Biochemist: The target is a CSD domain-containing protein from the Terrabacteria group.

Target sequence: MAKGNVKWFDQKRGYGFLSQKDGDDVFVYYKSIQKVGFKTLKEGEFVEFEIRARSKGHSEAVNVKIIQR

Starting antibody Fv, numbered sequentially along each chain: VH: QVQLVQSGGEVKKPGASVKVSCKASGYTFTGSIISWVRQAPGQGLEWMGWILPKFDVAKYAQKVQGRVSMTIDTHTSTANMELRSLRSDDTAVYYCAKDDTNDISSRDNNGILVWGQGTTVTVSS VL: DVVMTQSPLSLPVTLGQPASISCRSSQSLLDDRGDNYLSWFQQRPGQSPRRLIYKASTRSSGVPDRFSGSGSGTDFTLKISRVEAEDVGVYYCMQDYYPTITFGGGTKVEIK

Predicted complex (target, then binder):
């Protein structure tokens, strides 16, 4: 499990990026957000997630959950 | 210079499928979104969907959901759109189009910028 | 889906005179940073669309300054200050603020 903050999220297209303290920014797609109702994120929200490799050189966040600090 | 070059026109019968290809050059293919837009004869522009090549993620317009597949071949820098179960009202010019961005990890995106030349698909019995 | 309504449908203009095209959105296209996600495209006869304006008022590179865009929220206007023969074609507005991209129905500009 990794933790970080929402760097930005485009709710219209349904994707964005998560920042990590000691890692690269990670792509997030709305279907991977663990949230009841409309699956979106706000800039700065604290999140917990798993990093999954998709193809060589690409990875994404899955099971993304908004958490309290 | 950014270019989108599409496959040639096709004539199909109802119930068949068509695949339109769109070869991109002049930019990093995975750095931008490709949309597909069609235009029936004498009619306006209708968005069909977009694909994000870097992450192979697509969204389809509701009207064509279930009949359309948008795919990517990063080796050849080619986007493909397949439309199945063709009907006569699918007769149109089909365009691929590139968004005004070269880095999808950047927040800035100014919408569709560059269009392919179009591919005429005629569906008739 | 967001409905984009253009007027007029047909716009005959005299060469050298101004032209004005209206586009109205059924929902606001203005984001919290003050950007309007509204673009204008020109389609000359037999050609692919060409972008003229993005973010409501910013002219694309290589587009003559006789083209200008204005408006915010739901009401937008494309103006051609002095129509030239090469400006004949159909003009479309487009929104990409919402998940489903939608176009206006088009305005046909012709020289009378």
């Amino acid at each position: 499990m990794a933790k970080g903050n929402v760097k930005w999220f485009d709710q219209k297209r349904g994707y964005g990026f998560l920042s990590q303290k000691d890692g690269d920014d990670v792509f997030v797609y709305y279907k991977s957000i663990q949230k009841v109702g409309f699956k979106t994120l706000k800039e700065g929200e604290f999140v917990e997630f798993e990093i999954r490799a998709r193809s060589k050189g690409h990875s994404e966040a899955v099971n993304v959950k908004i958490i309290q600090r | 210079q950014v270019q989108l070059v599409q496959s040639g026109g096709e004539v199909k019968k109802p119930g068949a499928s068509v695949k339109v290809s769109c070869k991109a050059s002049g930019y990093t293919f995975t750095g931008s979104i490709i949309s597909w837009v069609r235009q029936a004869p004498g009619q306006g522009l209708e968005w069909m969907g977009w694909i994000l090549p870097k992450f192979d993620v697509a969204k389809y317009a509701q009207k064509v959901q279930g009949r359309v597949s948008m795919t990517i071949d990063t080796h050849t820098s080619t986007a493909n759109m397949e439309l199945r179960s063709l009907r006569s009202d699918d007769t149109a010019v089909y365009y691929c189009a590139k968004d005004d961005t070269n880095d999808i990890s950047s927040r800035d995106n100014n919408g569709i910028l560059v269009w392919g030349q179009g591919t005429t698909v005629t569906v008739s019995s | 889906d967001v409905v984009m309504t253009q007027s007029p449908l047909s716009l005959p203009v005299t060469l050298g005179q101004p032209a004005s095209i209206s586009c109205r959105s059924s929902q606001s296209l203005l984001d919290d940073r003050g950007d309007n996600y509204l673009s204008w495209f020109q389609q000359r006869p037999g050609q692919s669309p060409r972008r003229l304006i993005y973010k409501a008022s910013t002219r694309s590179s290589g587009v003559p300054d006789r083209f200008s865009g204005s408006g915010s929220g739901t009401d937008f206007t494309l103006k051609i200050s002095r129509v030239e023969a090469e400006d004949v074609g159909v003009y479309y507005c487009m929104q990409d603020y919402y998940p489903t991209i939608t176009f206006g129905g088009g305005t046909k500009v012709e020289i009378k």

Structural biologist: Every structure and binding outcome here is a computed prediction, not a measurement.

Biochemist: What happens with VH I33F and VH F55Q?

Structural biologist: Predicted affinity falls, so the starting antibody remains the working design. VH I33 originally rests against target R13 and Y15, and VH F55 against target F17 and F27. Glutamine may suit that aromatic patch poorly, but the mutant cannot be placed reliably enough to tell.

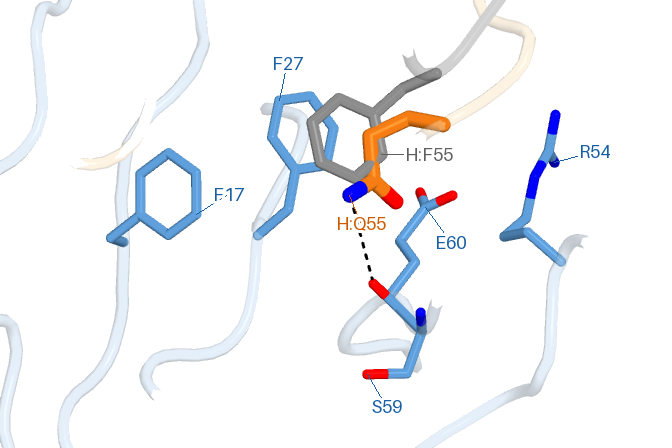
VH F55Q, with the old side chain gray, the new one orange, and target residues including F17 and F27 blue. These views use one predicted model apiece and draw its polar contacts as dashes; only those that persist from model to model count as bonds in the text.

Biochemist: And VH N109Y with VL Y98K?

Structural biologist: This mutant ranks lower. Beforehand, VH N109 only grazes target R13, as VL Y98 does target K12. A lysine near another lysine could be repelled, though the new binding geometry is too uncertain to confirm that.

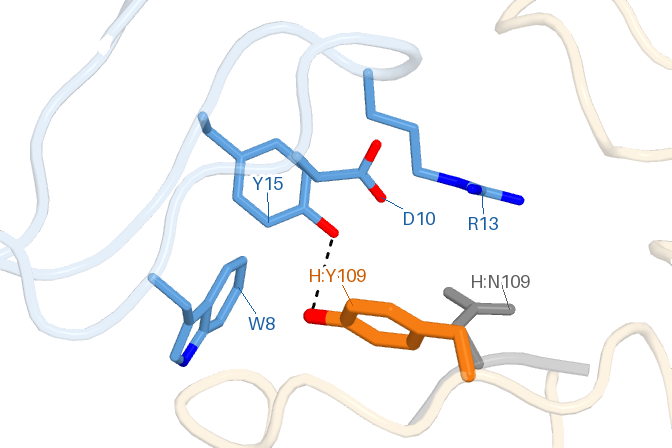
VH N109Y with target W8, D10, R13 and Y15.

Biochemist: How about VH K54F with VL Y37R?

Structural biologist: Predicted affinity rises, and both replacements enter the working design. In CDR-H2, VH F54 keeps the lysine's contact with target H58 and adds target K56, where a neutral ring plausibly fits better than a positive charge. Target F17 trades VH F55 for VH I104 as a partner. VL 37 makes no steady contact either way, but the two replacements' effects cannot be separated.

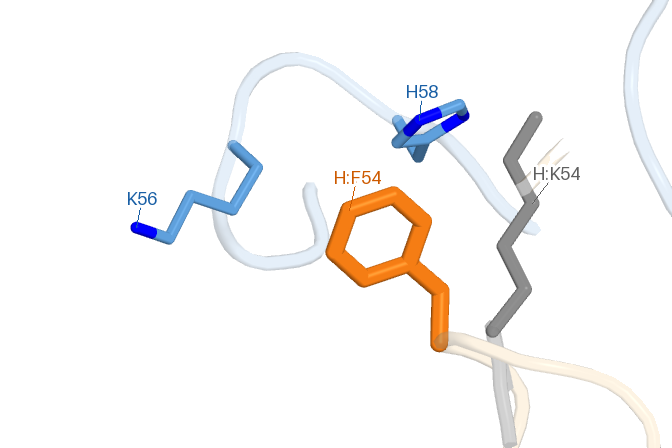
VH K54F with target K56 and H58.

Biochemist: What do VH L52T and VH S105A do?

Structural biologist: The mutant is predicted to bind worse. VH L52 normally lies against target Y15 and F27, while VH S105 touches target F17 and makes backbone hydrogen bonds with target K7 and W8. Threonine may cover the rings less well, but there is no trustworthy arrangement to inspect.

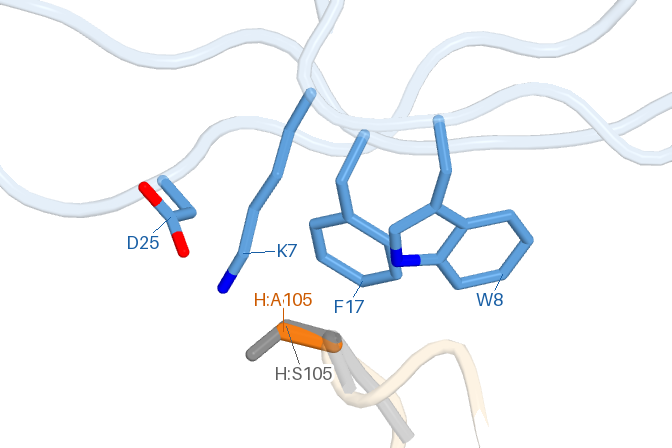
VH S105A with target K7, W8 and F17.

Biochemist: And VH T30S with VH F55I?

Structural biologist: That pair outperforms the working design in silico and is kept. In CDR-H1, VH S30 packs against target H58 and hydrogen-bonds to it, where threonine hardly reached. VH I55 gives up target H58, retains target F27, and gains packing and a backbone hydrogen bond with target R54. The smaller side chains may let both loops settle closer.

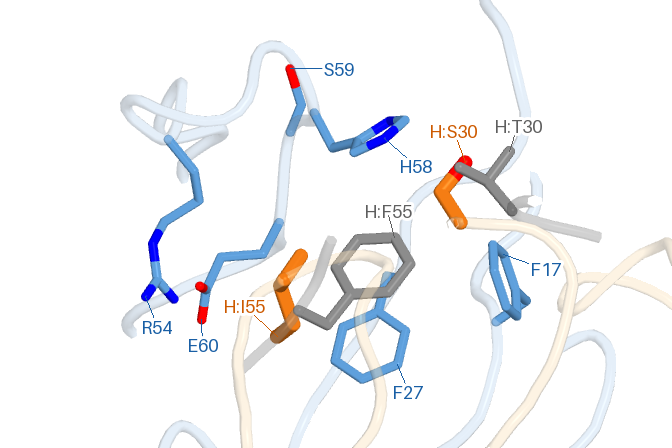
VH F55I and VH T30S with target F27, R54 and H58.

Biochemist: What about VH V57T and VH R107S?

Structural biologist: Predicted affinity falls. VH 57 still meets target Y29, and VH 107 still meets target W8, but serine cannot reproduce the arginine's salt bridge to target E43. That is a likely cost, although VH S30 also loses its packing against target H58.

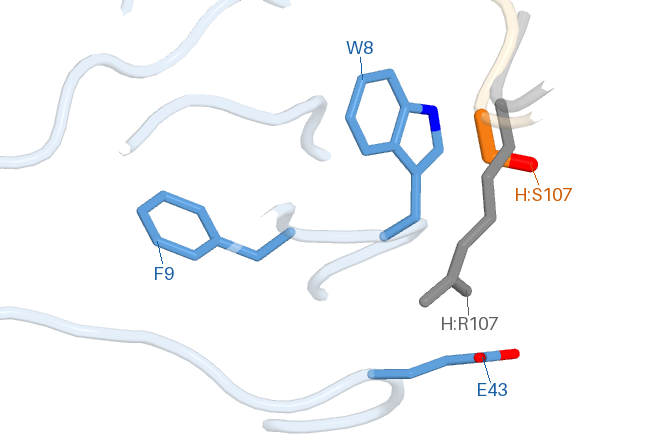
VH R107S with target W8, F9 and E43.

Biochemist: How does VH F54Y fare alongside VL D96N?

Structural biologist: It ranks about the same, so the working design stands. Either ring at VH 54 lies against target F27 and H58. Neutral VL N96 loses the salt bridge to target R13, while VH I33 gains contact with that arginine. The bridge may be dispensable here, or its loss may be offset.

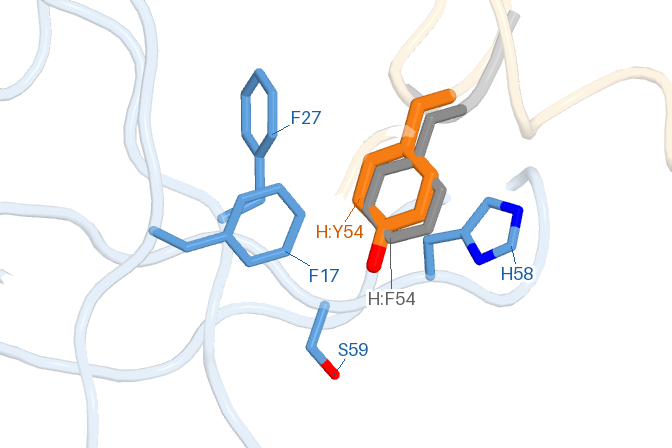
VH F54Y with target F17, F27 and H58.

Biochemist: And VL Y97F alone?

Structural biologist: It is predicted to bind more weakly. This CDR-L3 tyrosine only brushes target K12, whereas phenylalanine packs against it, so the contacts do not explain the result. Perhaps removing the hydroxyl leaves a poorer neighbor for a charged amine.

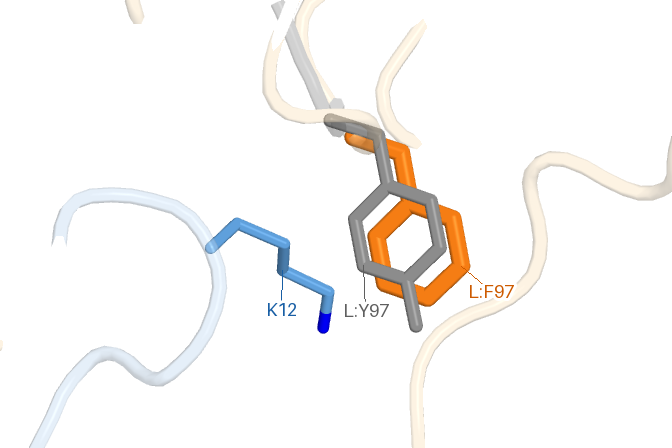
VL Y97F with target K12.

Biochemist: What does VH I55Q do by itself?

Structural biologist: It underperforms in silico. Glutamine still reaches target F27 but loses both packing and the backbone hydrogen bond with target R54, and VH S30 lets go of target H58. This single replacement suggests that a compact hydrophobic side chain seats the region better than a flexible polar one.

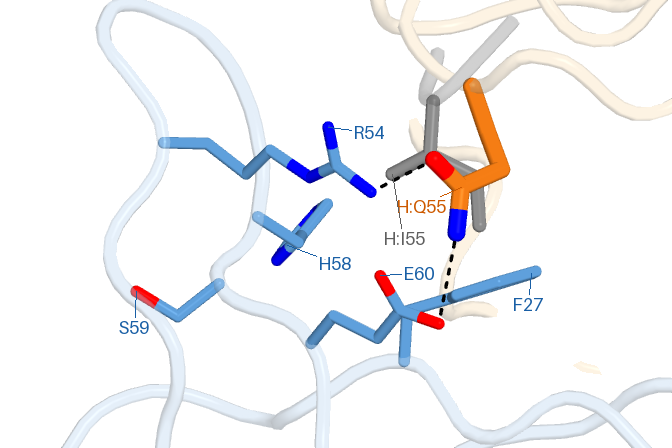
VH I55Q with target F27, R54 and H58.

Biochemist: How about VH S105M with VL D96Y?

Structural biologist: The mutant ranks lower. Methionine preserves the serine's backbone hydrogen bond to target W8 and its contact with target F17, without finding another partner. VL Y96 forfeits the salt bridge to target R13 and makes no lasting contact, which may be the greater cost.

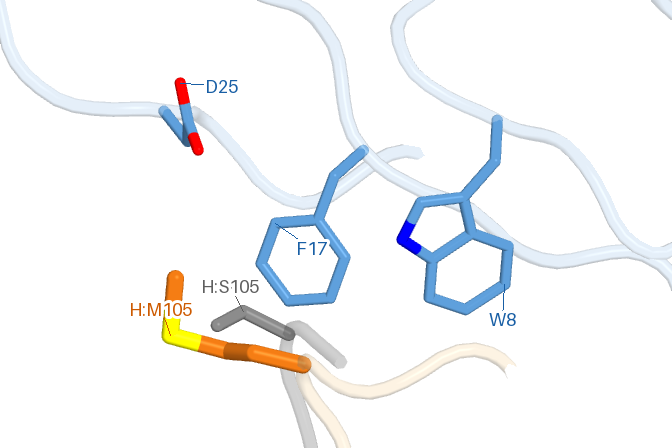
VH S105M with target W8, F17 and D25.

Biochemist: And VH D99Y with VL D96K?

Structural biologist: Predicted affinity falls sharply. Both aspartates form salt bridges with target R13, and both bridges disappear. VH Y99 finds no stable partner, while VL K96 makes a backbone hydrogen bond but brings positive charge close to that arginine. Exchanging attraction for repulsion probably contributes to the drop.

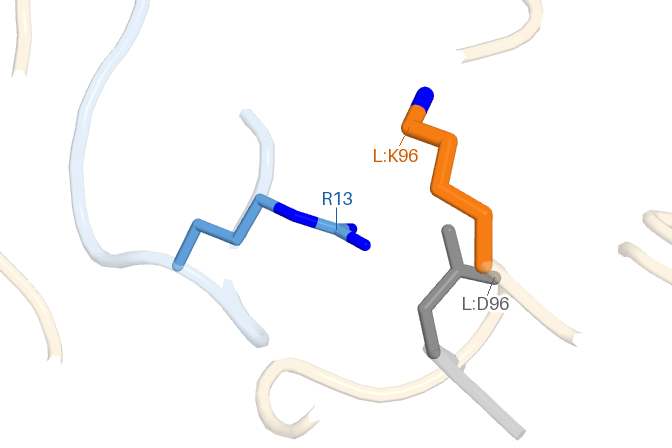
VL D96K with target R13.

Biochemist: What happens with VL Y97E?

Structural biologist: It is predicted to bind more tightly and joins the working design. Glutamate turns a glancing contact with target K12 into a salt bridge, although VL R37 now sits near the same positive charge. Given the phenylalanine result, this position appears to reward complementary charge over nonpolar packing.

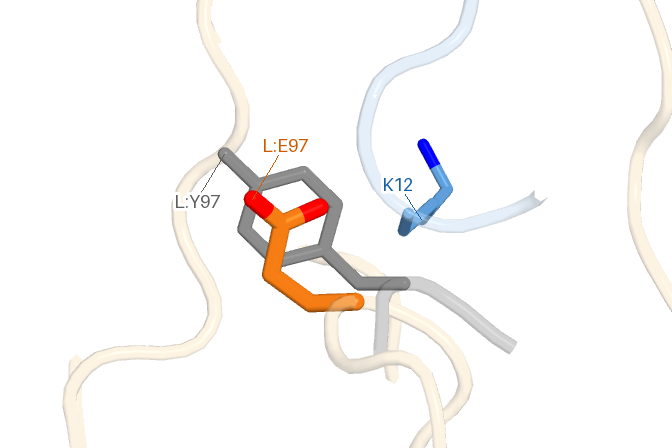
VL Y97E with target K12.

Biochemist: What about VH V57Y and VH N109S?

Structural biologist: Together they rank far lower. VH Y57 keeps target Y29, adds target Y15 and hydrogen-bonds to the backbone of target R13, while VH S109 loses the asparagine's faint contacts with target R13 and Y15. Elsewhere, the VH D99 salt bridge to target R13 and the VH I55 backbone hydrogen bond to target R54 vanish. The bulky tyrosine may gain its contacts at its neighbors' expense.

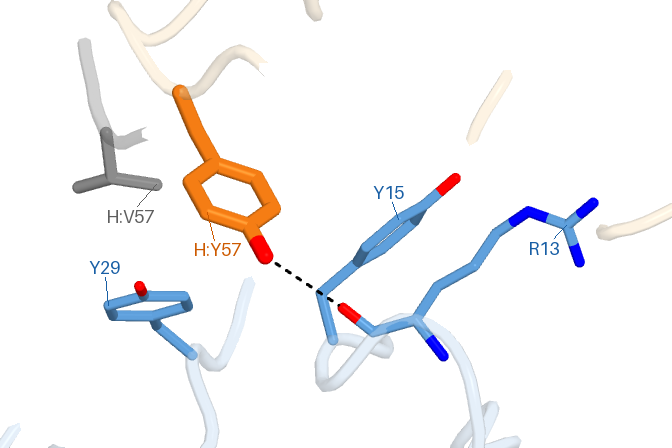
VH V57Y with target R13, Y15 and Y29.

Biochemist: And VH I55F with VH I104V?

Structural biologist: This mutant is predicted to bind worse. The restored phenylalanine touches target F27 and H58 but lacks the isoleucine's contacts with target Y29 and R54. In CDR-H3, the shorter valine holds target F17 but loses target Y15. Either loss could matter.

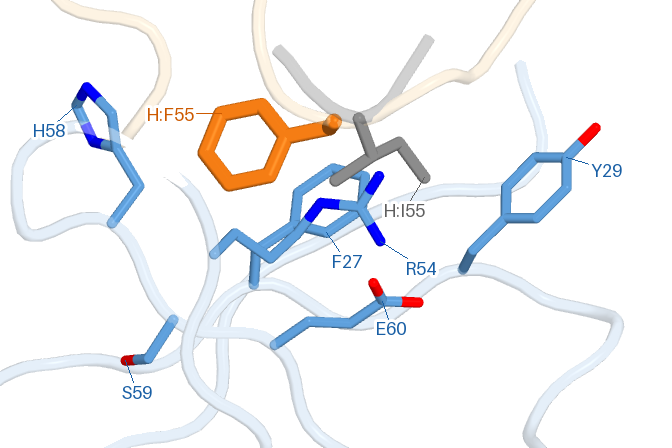
VH I55F with target F27, Y29, R54 and H58.

Biochemist: How do VH I33L and VH G111A fare?

Structural biologist: Predicted affinity rises, and both are carried forward. VH 33 still rests on target Y15, and VH 111 still only skims target R13. VL P99 gains packing against target K12, yet VH D99 loses its salt bridge to target R13. These contacts offer no clear explanation for the gain.

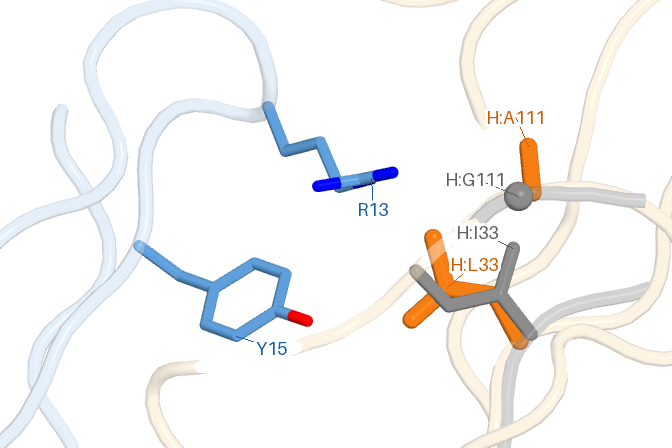
VH I33L and VH G111A with target R13 and Y15.

Biochemist: What about VH L52K with VL D96F?

Structural biologist: The pair underperforms by a wide margin in silico. Lysine gives up the leucine's packing against target Y15 and F27, and phenylalanine exchanges the salt bridge to target R13 for packing and a backbone hydrogen bond. The binder shifts, separating VH L33 from target Y15 and VH W50 from target R13. Both sites seem mismatched, with a charge facing rings and a ring facing a charge.

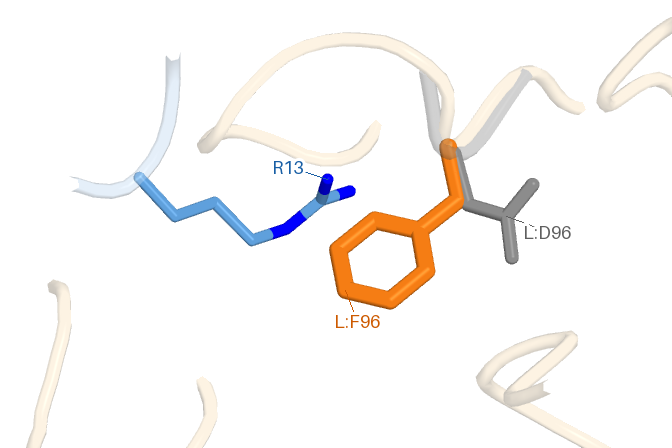
VL D96F with target R13, the old binder overlaid on the new pose.

Biochemist: Which design comes out best overall?

Structural biologist: The one carrying VH T30S, I33L, K54F, F55I and G111A, plus VL Y37R and Y97E. It ranks far higher than the start, and its interface is modeled with confidence.

Its sequence: VH: QVQLVQSGGEVKKPGASVKVSCKASGYTFSGSLISWVRQAPGQGLEWMGWILPFIDVAKYAQKVQGRVSMTIDTHTSTANMELRSLRSDDTAVYYCAKDDTNDISSRDNNAILVWGQGTTVTVSS VL: DVVMTQSPLSLPVTLGQPASISCRSSQSLLDDRGDNRLSWFQQRPGQSPRRLIYKASTRSSGVPDRFSGSGSGTDFTLKISRVEAEDVGVYYCMQDEYPTITFGGGTKVEIK

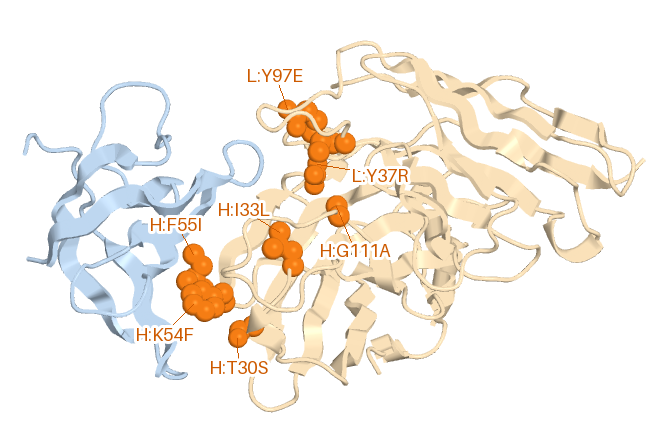
The final complex, with the target pale blue, the binder pale orange and side chains that differ from the start as orange spheres.

Biochemist: So what does this target want from a binder?

Structural biologist: The predictions favor hydrophobic cover over target Y15, F17, F27 and Y29, supplied by aliphatic side chains at VH 33, 52, 55, 57 and 104 and an aromatic ring at VH 54. Serines fit at VH 30, hydrogen-bonding to target H58, and at VH 105, beside target W8. They also favor complementary charges around that patch: VL E97 for target K12, VL D96 for target R13, and VH R107 for target E43.

The evidence is cleanest for isoleucine at VH 55 and glutamate at VL 97, since the other preferences rest on paired replacements. The predictions argue against polar side chains at VH 52 or 55, phenylalanine at VL 97, and probably extra bulk at VH 57. Losing one salt bridge to target R13 can be tolerated, but they strongly disfavor removing both acidic partners while placing a lysine beside it.